# A helical minibinder against a Caulobacteraceae terminase

The target, a terminase from Caulobacteraceae or possibly one domain of it: MEKAFVAQRVAKKLFVTEAAVDGALAEASELMSEMLRARKDVGVSMVFADDAAAKMVEAIKALSEARTAMVAVHNELNEAKLRLGIRAKMGIEPKPASMADTSETTLRQVR

The starting design, a minibinder of 74 residues: SRAMTREELRKLLEPLALIMVWLLRRHRRDGSEAAREFRRFTRRVRRYLAAGGDDPAVLDRYIARALEFIARFA

A model of the two together, with the target as the first chain:
């Protein structure tokens, strides 16, 4: 059995999963902002809107933690690939916590 | 394709900035150093976004830090 083929299947599912988690975080954050804007536009009671907003903050926290765990999964799979000697082209690479492509920007980054 | 564009990064950070403002109002009586740092950071992010800031590295760093503060003050 070709280890590279199996690794490609895993990598494809990993990337889809990572994109889904990032997308959920973005959508939940947008939902929260829409809830906050709607409160101003309609004059909904602060008590009810605050309860929903507090639960949304909890959801966003959980999604952020899930994203961090997925970065860890990604890097564990990269280590497993390396230990098995798999050199697939679309294989798993080390993943920074960064959401941006900062390779070019990193050379110019100011702290 | 896994990396977010600057537009996608701004679209994520903008809502997070609103969430941070909301959290700060709930914690308005918190005089701790952490809360002061949160207020300063929130002002910095809002000024950057208002100025049209779109440097991917800056946006990414602000998103990461925003999520840390949101989790801390949840």
């Amino acid at each position: 059995m070709e280890k590279a083929f199996v690794a490609q299947r895993v990598a494809k599912k990993l990337f889809v999963t990572e994109a889904a988690v990032d997308g959920a975080l973005a959508e939940a954050s947008e939902l929260m902002s829409e809830m906050l804007r709607a409160r101003k536009d309609v004059g909904v009671s602060m008590v009810f809107a605050d309860d929903a907003a507090a639960k949304m903050v909890e959801a966003i926290k959980a999604l952020s933690e899930a994203r961090t765990a997925m970065v860890a999964v990604h890097n564990e799979l990269n280590e497993a690939k390396l230990r098995l000697g798999i050199r697939a082209k679309m294989g798993i690479e080390p993943k920074p916590a960064s959401m941006a492509d900062t390779s070019e920007t990193t050379l110019r980054q100011v702290r | 394709s896994r990396a977010m564009t600057r537009e996608e990064l701004r679209k994520l950070l903008e809502p997070l900035a609103l969430i941070m403002v909301w959290l700060l109002r709930r914690h308005r009586r918190d005089g701790s150093e952490a809360a002061r740092e949160f207020r300063r950071f929130t002002r910095r992010v809002r000024r950057y976004l208002a100025a049209g800031g779109d440097d991917p590295a800056v946006l990414d760093r602000y998103i990461a830090r925003a999520l840390e503060f949101i989790a801390r003050f949840a």

The site combined a helical face of the target, including Leu25, Met32, Leu36 and Val57, with a loop around Ser98 to Asp101. The binder laid its first helix along that face, its third helix reached both face and loop, and its N-terminal tail paired with the backbone of target Met99. Nothing was measured: all structures and effects on binding were computed.

## The rim of the interface

Round 1 put glutamine in place of Leu16 and glutamate in place of Ala71, and predicted affinity held about level. Position 16, in the first helix, still only grazed target Ser29. Glu71, in the third, hydrogen-bonded to target Ser64 but approached the like charge of Glu65, so the effects may have cancelled. The starting design remained the incumbent.

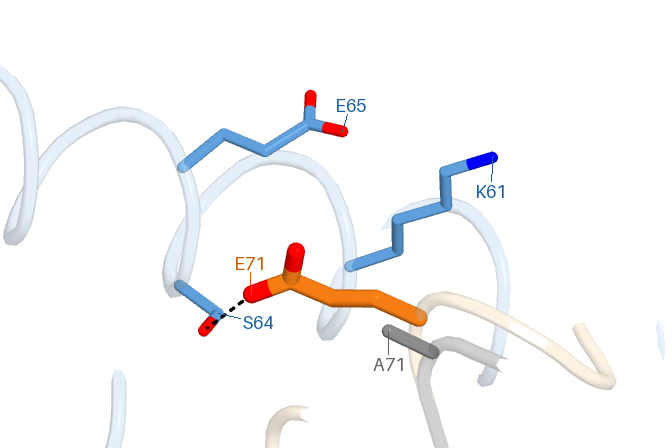
Glutamate (orange) in place of Ala71 (gray), with target Lys61, Ser64 and Glu65 (blue). Throughout, dashed lines are the polar contacts of just the one model drawn; some don't hold up in repeat predictions, and the text doesn't count them.

Round 2 put glycine in place of Ala3 and aspartate in place of Pro15. It came out ahead in the prediction and became the incumbent. Asp15 kept proline's contacts with target Ser29, Glu30 and Ser33 and added a hydrogen bond to Ser33, perhaps offsetting repulsion from Glu30. The binder shifted, and its tail let go of target Met99 and Asp101. Either substitution could have supplied the gain.

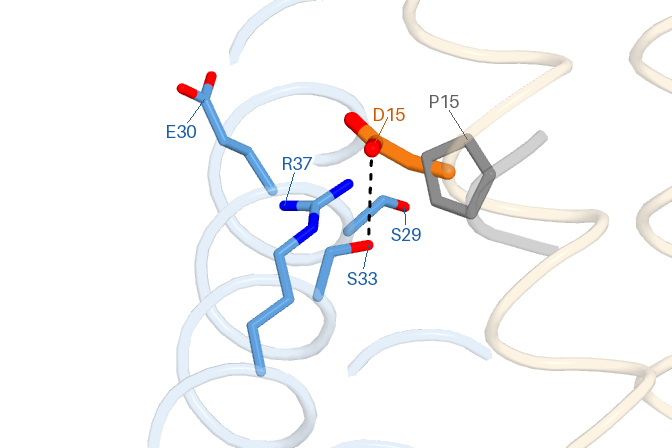
Aspartate in place of Pro15, with target Ser29, Glu30, Ser33 and Arg37.

Round 3, with aspartate in place of Arg40, left the prediction about the same and was not kept. Neither side chain at this second-helix position engaged the target steadily, probably explaining why reversing the charge mattered so little.

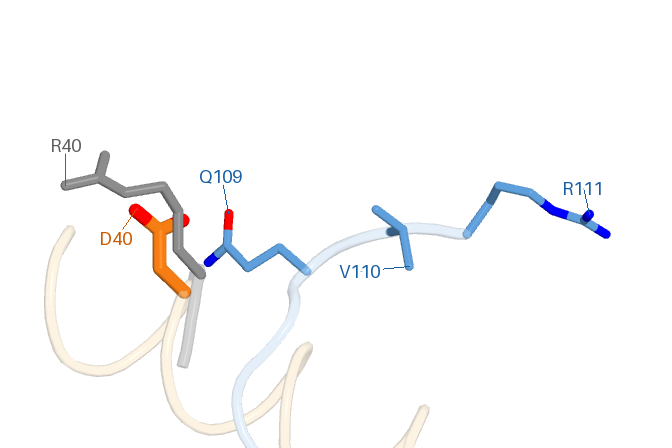
Aspartate in place of Arg40, with target Gln109, Val110 and Arg111.

## The first helix

Round 4 introduced lysine in place of Leu9, phenylalanine in place of Asp15, valine in place of Ile19 and lysine in place of Trp22. Predicted affinity fell steeply, and the binder could not be placed reliably. Trp22 had covered target Met32, Leu36, Ala53, Ala54 and Val57, a nonpolar patch presumably ill suited to lysine, though the other substitutions may share the blame.

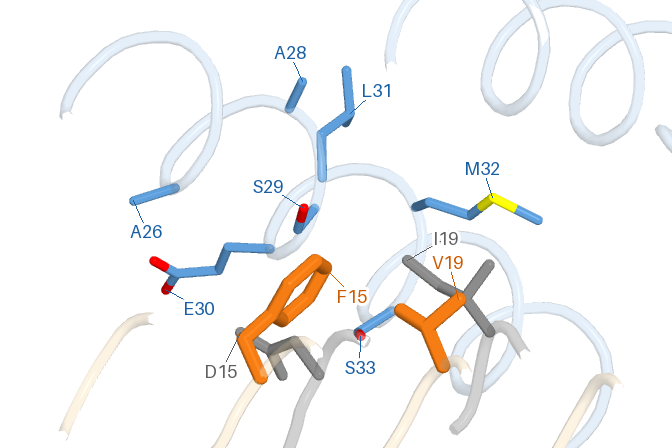
Phenylalanine in place of Asp15 and valine in place of Ile19, overlaid on the earlier pose, with target Ala26 and Ala28 through Ser33.

Round 5 combined glutamine in place of Arg2, isoleucine in place of Trp22, asparagine in place of Arg40 and serine in place of Glu68. It came out far behind in the prediction, with no dependable binding geometry. Of the original residues, only Trp22 had made substantial contact, which suggests that isoleucine, although hydrophobic, could not stand in for the broad indole ring.

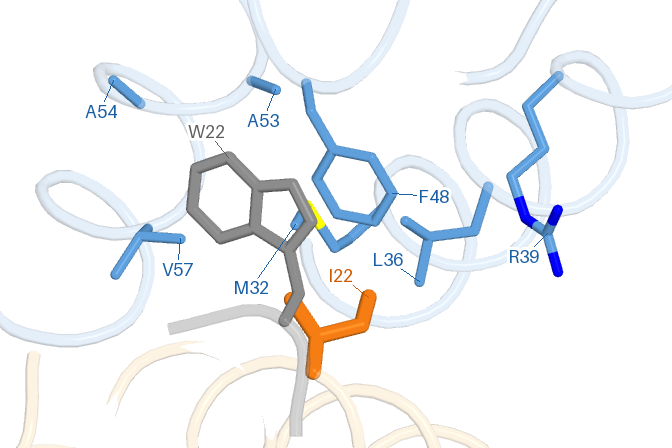
Isoleucine in place of Trp22, with target residues including Met32, Leu36, Ala53 and Val57.

## The third helix

Round 6 put methionine in place of each of Arg26, Phe41 and Leu67, and leucine in place of Ile63. Predicted affinity fell. Met67 preserved the contacts with target Leu25 and Ser64, but position 63 drew back from target Arg67. Position 26 stayed marginal and position 41 stayed off the interface, so looser packing at 63 was one possible cause.

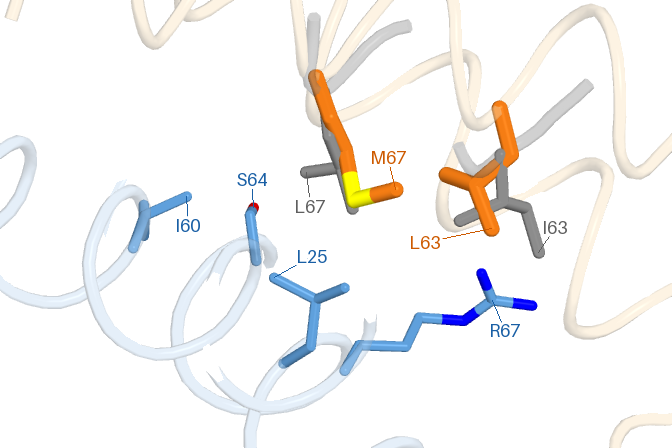
Methionine in place of Leu67 and leucine in place of Ile63, with target Leu25, Ile60, Ser64 and Arg67.

In round 7, isoleucine in place of Leu67 came out far behind in the prediction. It still rested against target Leu25 and Ser64, but binder Trp22 lost target Val57 and binder Ile63 lost target Arg67, while some new contacts formed. Branching next to the backbone may have altered how the helices sat, a costly effect for a mere isomer.

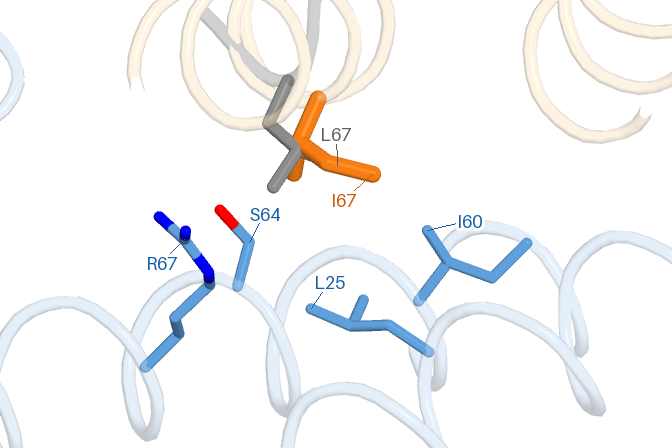
Isoleucine in place of Leu67, with target Leu25, Ile60, Ser64 and Arg67.

Round 8 tried aspartate in place of Glu68 and roughly tied in the prediction, so the incumbent stood. Both acids merely brushed target Ser98, leaving little for a shorter side chain to lose.

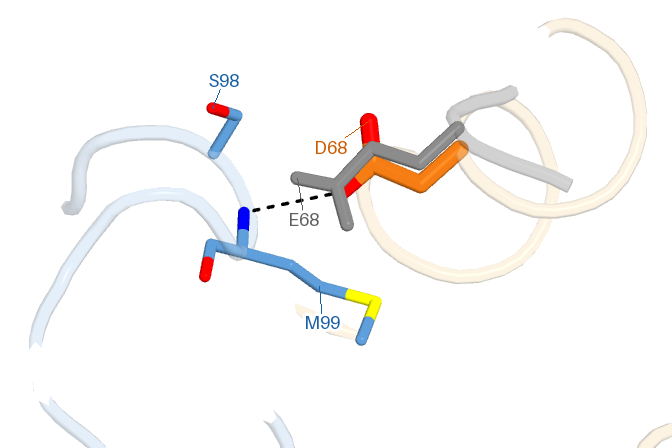
Aspartate in place of Glu68, with target Ser98 and Met99.

## The surface around target Met32

With tyrosine in place of Ile19 in round 9, predicted affinity fell sharply. Isoleucine had fitted against target Ser29 and Met32, whereas tyrosine lay on Ala53 and Val57, with the binder in a different orientation. The ring was probably too bulky for the original space, and it ended up on surface that binder Trp22 had occupied.

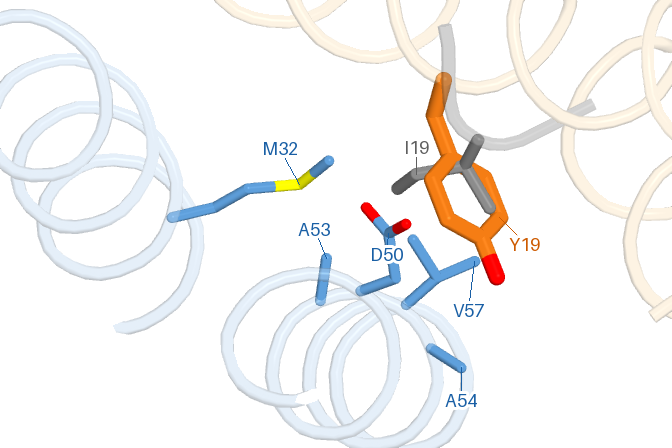
Tyrosine in place of Ile19, the old binder overlaid on the new pose, with target Met32, Asp50, Ala53, Ala54 and Val57.

Round 10 paired phenylalanine in place of Ile19 with phenylalanine in place of Tyr62, and came out behind in the prediction. Again a ring at 19 abandoned target Ser29 and Met32 for Val57 and the binder moved, consistent with a size limit. Position 62 lost target Met99, although binder Met4 gained backbone hydrogen bonds to the loop.

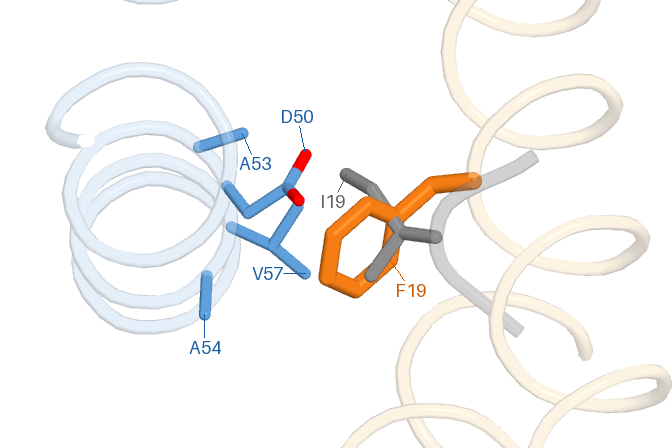
Phenylalanine in place of Ile19, the old binder overlaid on the new pose, with target Asp50, Ala53, Ala54 and Val57.

Round 11 brought leucine in place of both Asp15 and Trp22, aspartate in place of Arg29 and threonine in place of Leu67. Predicted affinity fell a long way, and no trustworthy complex emerged. The hydrogen bond to target Ser33, the large ring and the leucine against target Leu25 all went together, so their costs could not be separated.

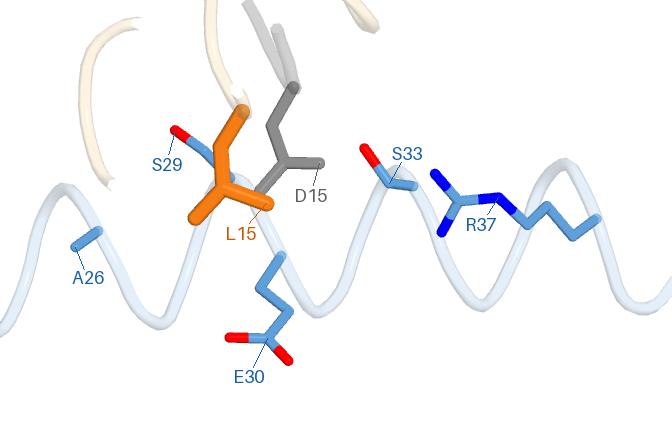
Leucine in place of Asp15, overlaid on the earlier pose, with target Ala26, Ser29, Glu30, Ser33 and Arg37.

## The target loop and the ends of the binder

Round 12 put tyrosine in place of Asp60, and predicted affinity rose, making this the incumbent. The aspartate, on the third helix, had formed salt bridges with target Arg67 and Lys95 but sat near the negative Asp22. Tyrosine settled on target Met99 and Ala100 as the binder shifted. Loop packing and relief from repulsion plausibly outweighed the lost bridges.

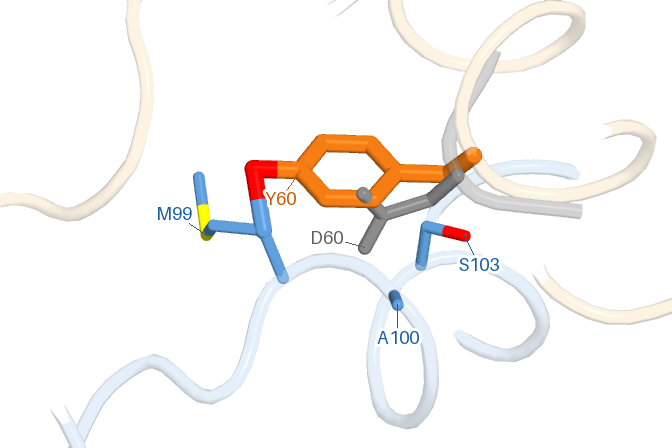
Tyrosine in place of Asp60, the old binder overlaid on the new pose, with target Met99, Ala100 and Ser103.

Leucine in place of Ile70, in round 13, made no appreciable difference to the prediction and was not adopted. Both isomers only skimmed target Val57 and Ile60, and the loss of binder Leu23's packing against Val57 carried no evident cost.

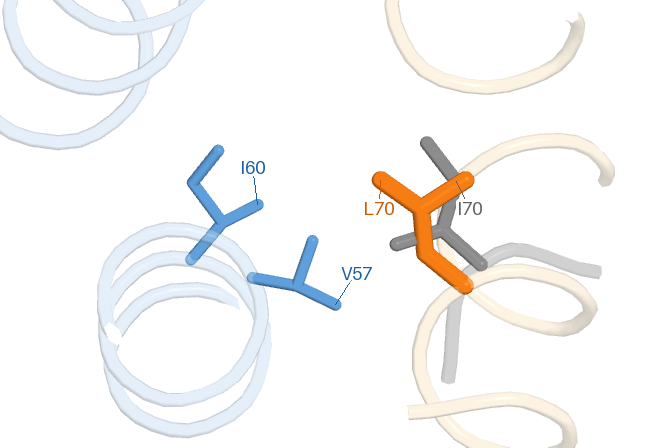
Leucine in place of Ile70, with target Val57 and Ile60.

Round 14 introduced phenylalanine in place of Arg2, arginine in place of Lys11, aspartate in place of Tyr60 and leucine in place of Ile70. It came out ahead in the prediction, and all four were carried forward. Where arginine had grazed target Phe15, Phe2 lay against both Phe15 and Ala19, a natural nonpolar match. Position 11 gave up a salt bridge to target Glu30 but escaped the like charge of Arg37, and position 70 stayed peripheral.

In the shifted pose, Asp60 hydrogen-bonded to target Ser98 and the Met99 backbone, a different setting from its earlier one near Asp22. Binder Met4 also paired with the backbone of target Met99 and Asp101. A better anchored tail seemed a likely contributor, but no single substitution could be credited.

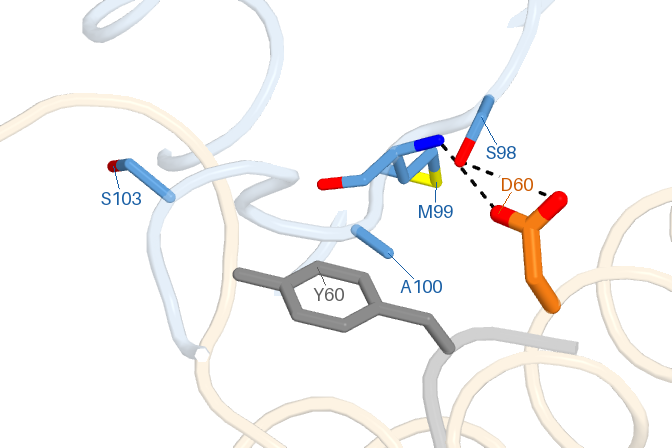
Aspartate in place of Tyr60, with target Ser98, Met99, Ala100 and Ser103.

## The helical face and its borders

Round 15 put phenylalanine in place of Asp15 and alanine in place of Leu18. Predicted affinity fell heavily, and the binder's placement became uncertain. Phenylalanine could not supply the hydrogen bond to target Ser33, and alanine was presumably too short to cover Ser33, Leu36 and Arg37 as leucine had. Either loss might have been decisive.

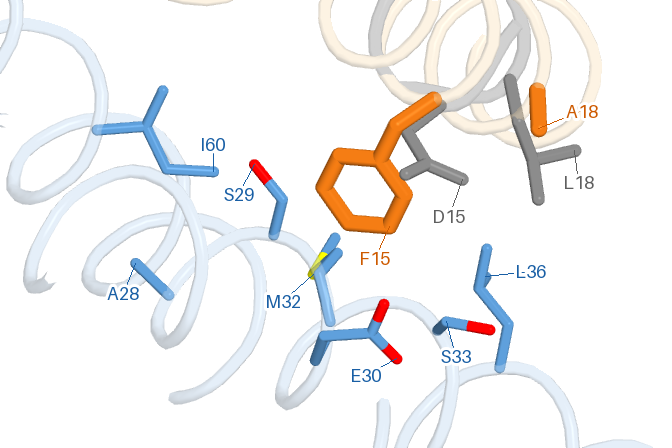
Phenylalanine in place of Asp15 and alanine in place of Leu18, with target residues including Ser29, Glu30, Ser33 and Leu36.

Round 16 combined tyrosine in place of Leu12, glutamate in place of Asp15, methionine in place of Trp22 and alanine in place of Asp60. It finished far behind in the prediction, without a credible docked arrangement. All four original residues had engaged the target, Leu12 spanning its Ala26 and Met99, so contacts with both face and loop may have suffered.

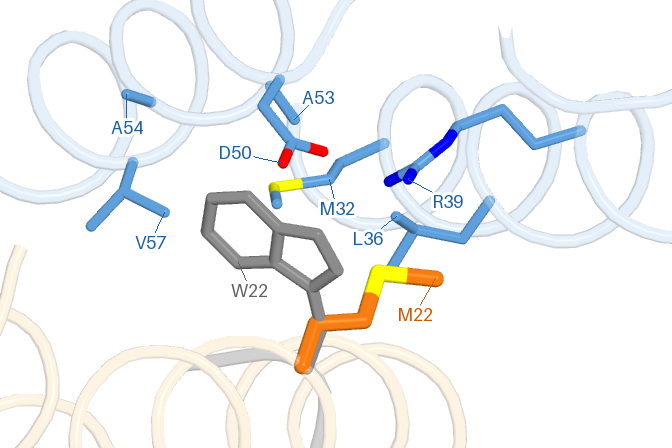
Methionine in place of Trp22, overlaid on the earlier pose, with target residues including Met32, Leu36 and Val57.

Round 17 tried isoleucine in place of Ser1, glutamate in place of Leu9, tyrosine in place of Arg26 and leucine in place of Asp60. Predicted affinity fell. The binder shifted, with Ile1 and Leu60 both against target Met99, but Glu9 lost leucine's hold on Met99 and Ala100. The hydrogen bonds from binder positions 4 and 60 also disappeared, and the new nonpolar contacts apparently did not compensate.

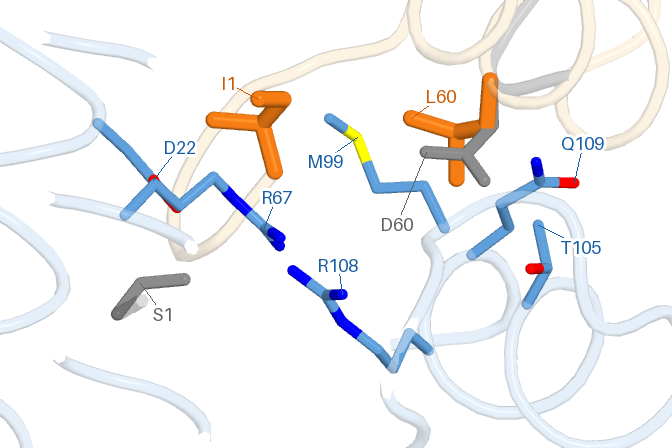
Leucine in place of Asp60 and isoleucine in place of Ser1, the old binder overlaid on the new pose, with target residues including Asp22, Arg67 and Met99.

Round 18 put arginine in place of Phe2, alanine in place of Gly3, valine in place of Ile19 and glutamate in place of Trp22. The variant came out far behind in the prediction. Glu22 formed a salt bridge with target Arg39, but sat near Asp50 and retained only Leu36 of the nonpolar patch. Arg2 lost target Phe15 and Ala19, and Val19 lost target Ser29. Reduced packing was the likeliest explanation.

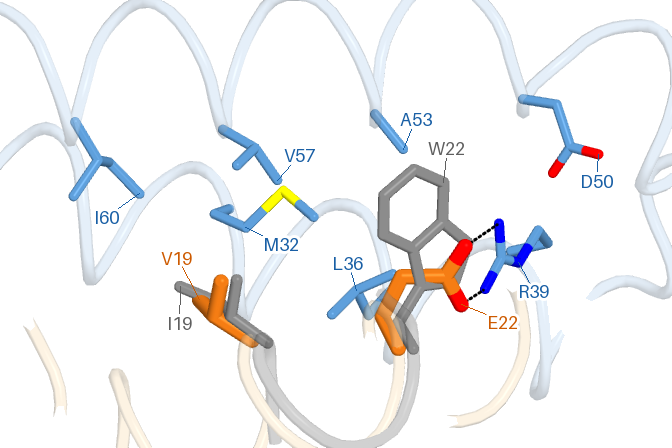
Glutamate in place of Trp22 and valine in place of Ile19, with target residues including Met32, Leu36, Arg39 and Asp50.

In round 19, with valine in place of Leu23 and leucine in place of Ala71, predicted affinity fell. Position 23 remained at the fringe of target Val57, while position 71 kept target Lys61 and added Glu65. These contacts did not explain the decline.

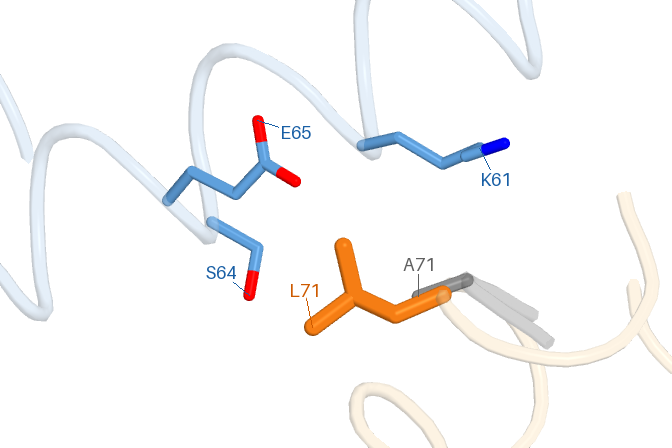
Leucine in place of Ala71, with target Lys61, Ser64 and Glu65.

## The interface as a whole

The best design was the incumbent from round 14, far ahead of the start in the prediction and with a confidently modelled interface. Its new residues were Phe2, Gly3, Arg11, Asp15 and Leu70.

Its sequence: SFGMTREELRRLLEDLALIMVWLLRRHRRDGSEAAREFRRFTRRVRRYLAAGGDDPAVLDRYIARALEFLARFA

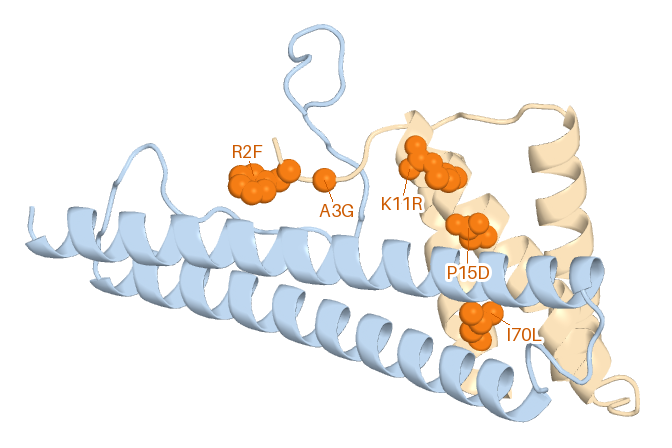
The final complex, with the target pale blue, the binder pale orange and side chains that differ from the start as orange spheres.

On the target's helical face, the predictions favored a binder with tryptophan at 22 over the nonpolar patch, isoleucine at 19 against Met32, leucine at 18 beside Leu36 and leucine at 67 against Leu25. At 15 they favored a short hydrogen-bonding side chain, aspartate, facing target Ser33. Every variant lacking Trp22 fell far behind, although positions 15, 18 and 22 were never changed alone.

At the target loop, the favored arrangement had binder Leu9 and Leu12 packed around Met99, the binder's Met4 backbone hydrogen-bonded alongside, and an aromatic residue at 2 reaching target Phe15. Binder position 60 could serve through either tyrosine packing or aspartate hydrogen bonds, depending on the pose.

The predictions argued against aromatic rings at binder position 19, isoleucine at 67, smaller or charged residues at 22, and combinations that traded the loop's hydrogen bonds and Leu9 for other nonpolar contacts. They were indifferent to the single substitutions at 40, 68 and 70, where the binder had little or no contact with the target.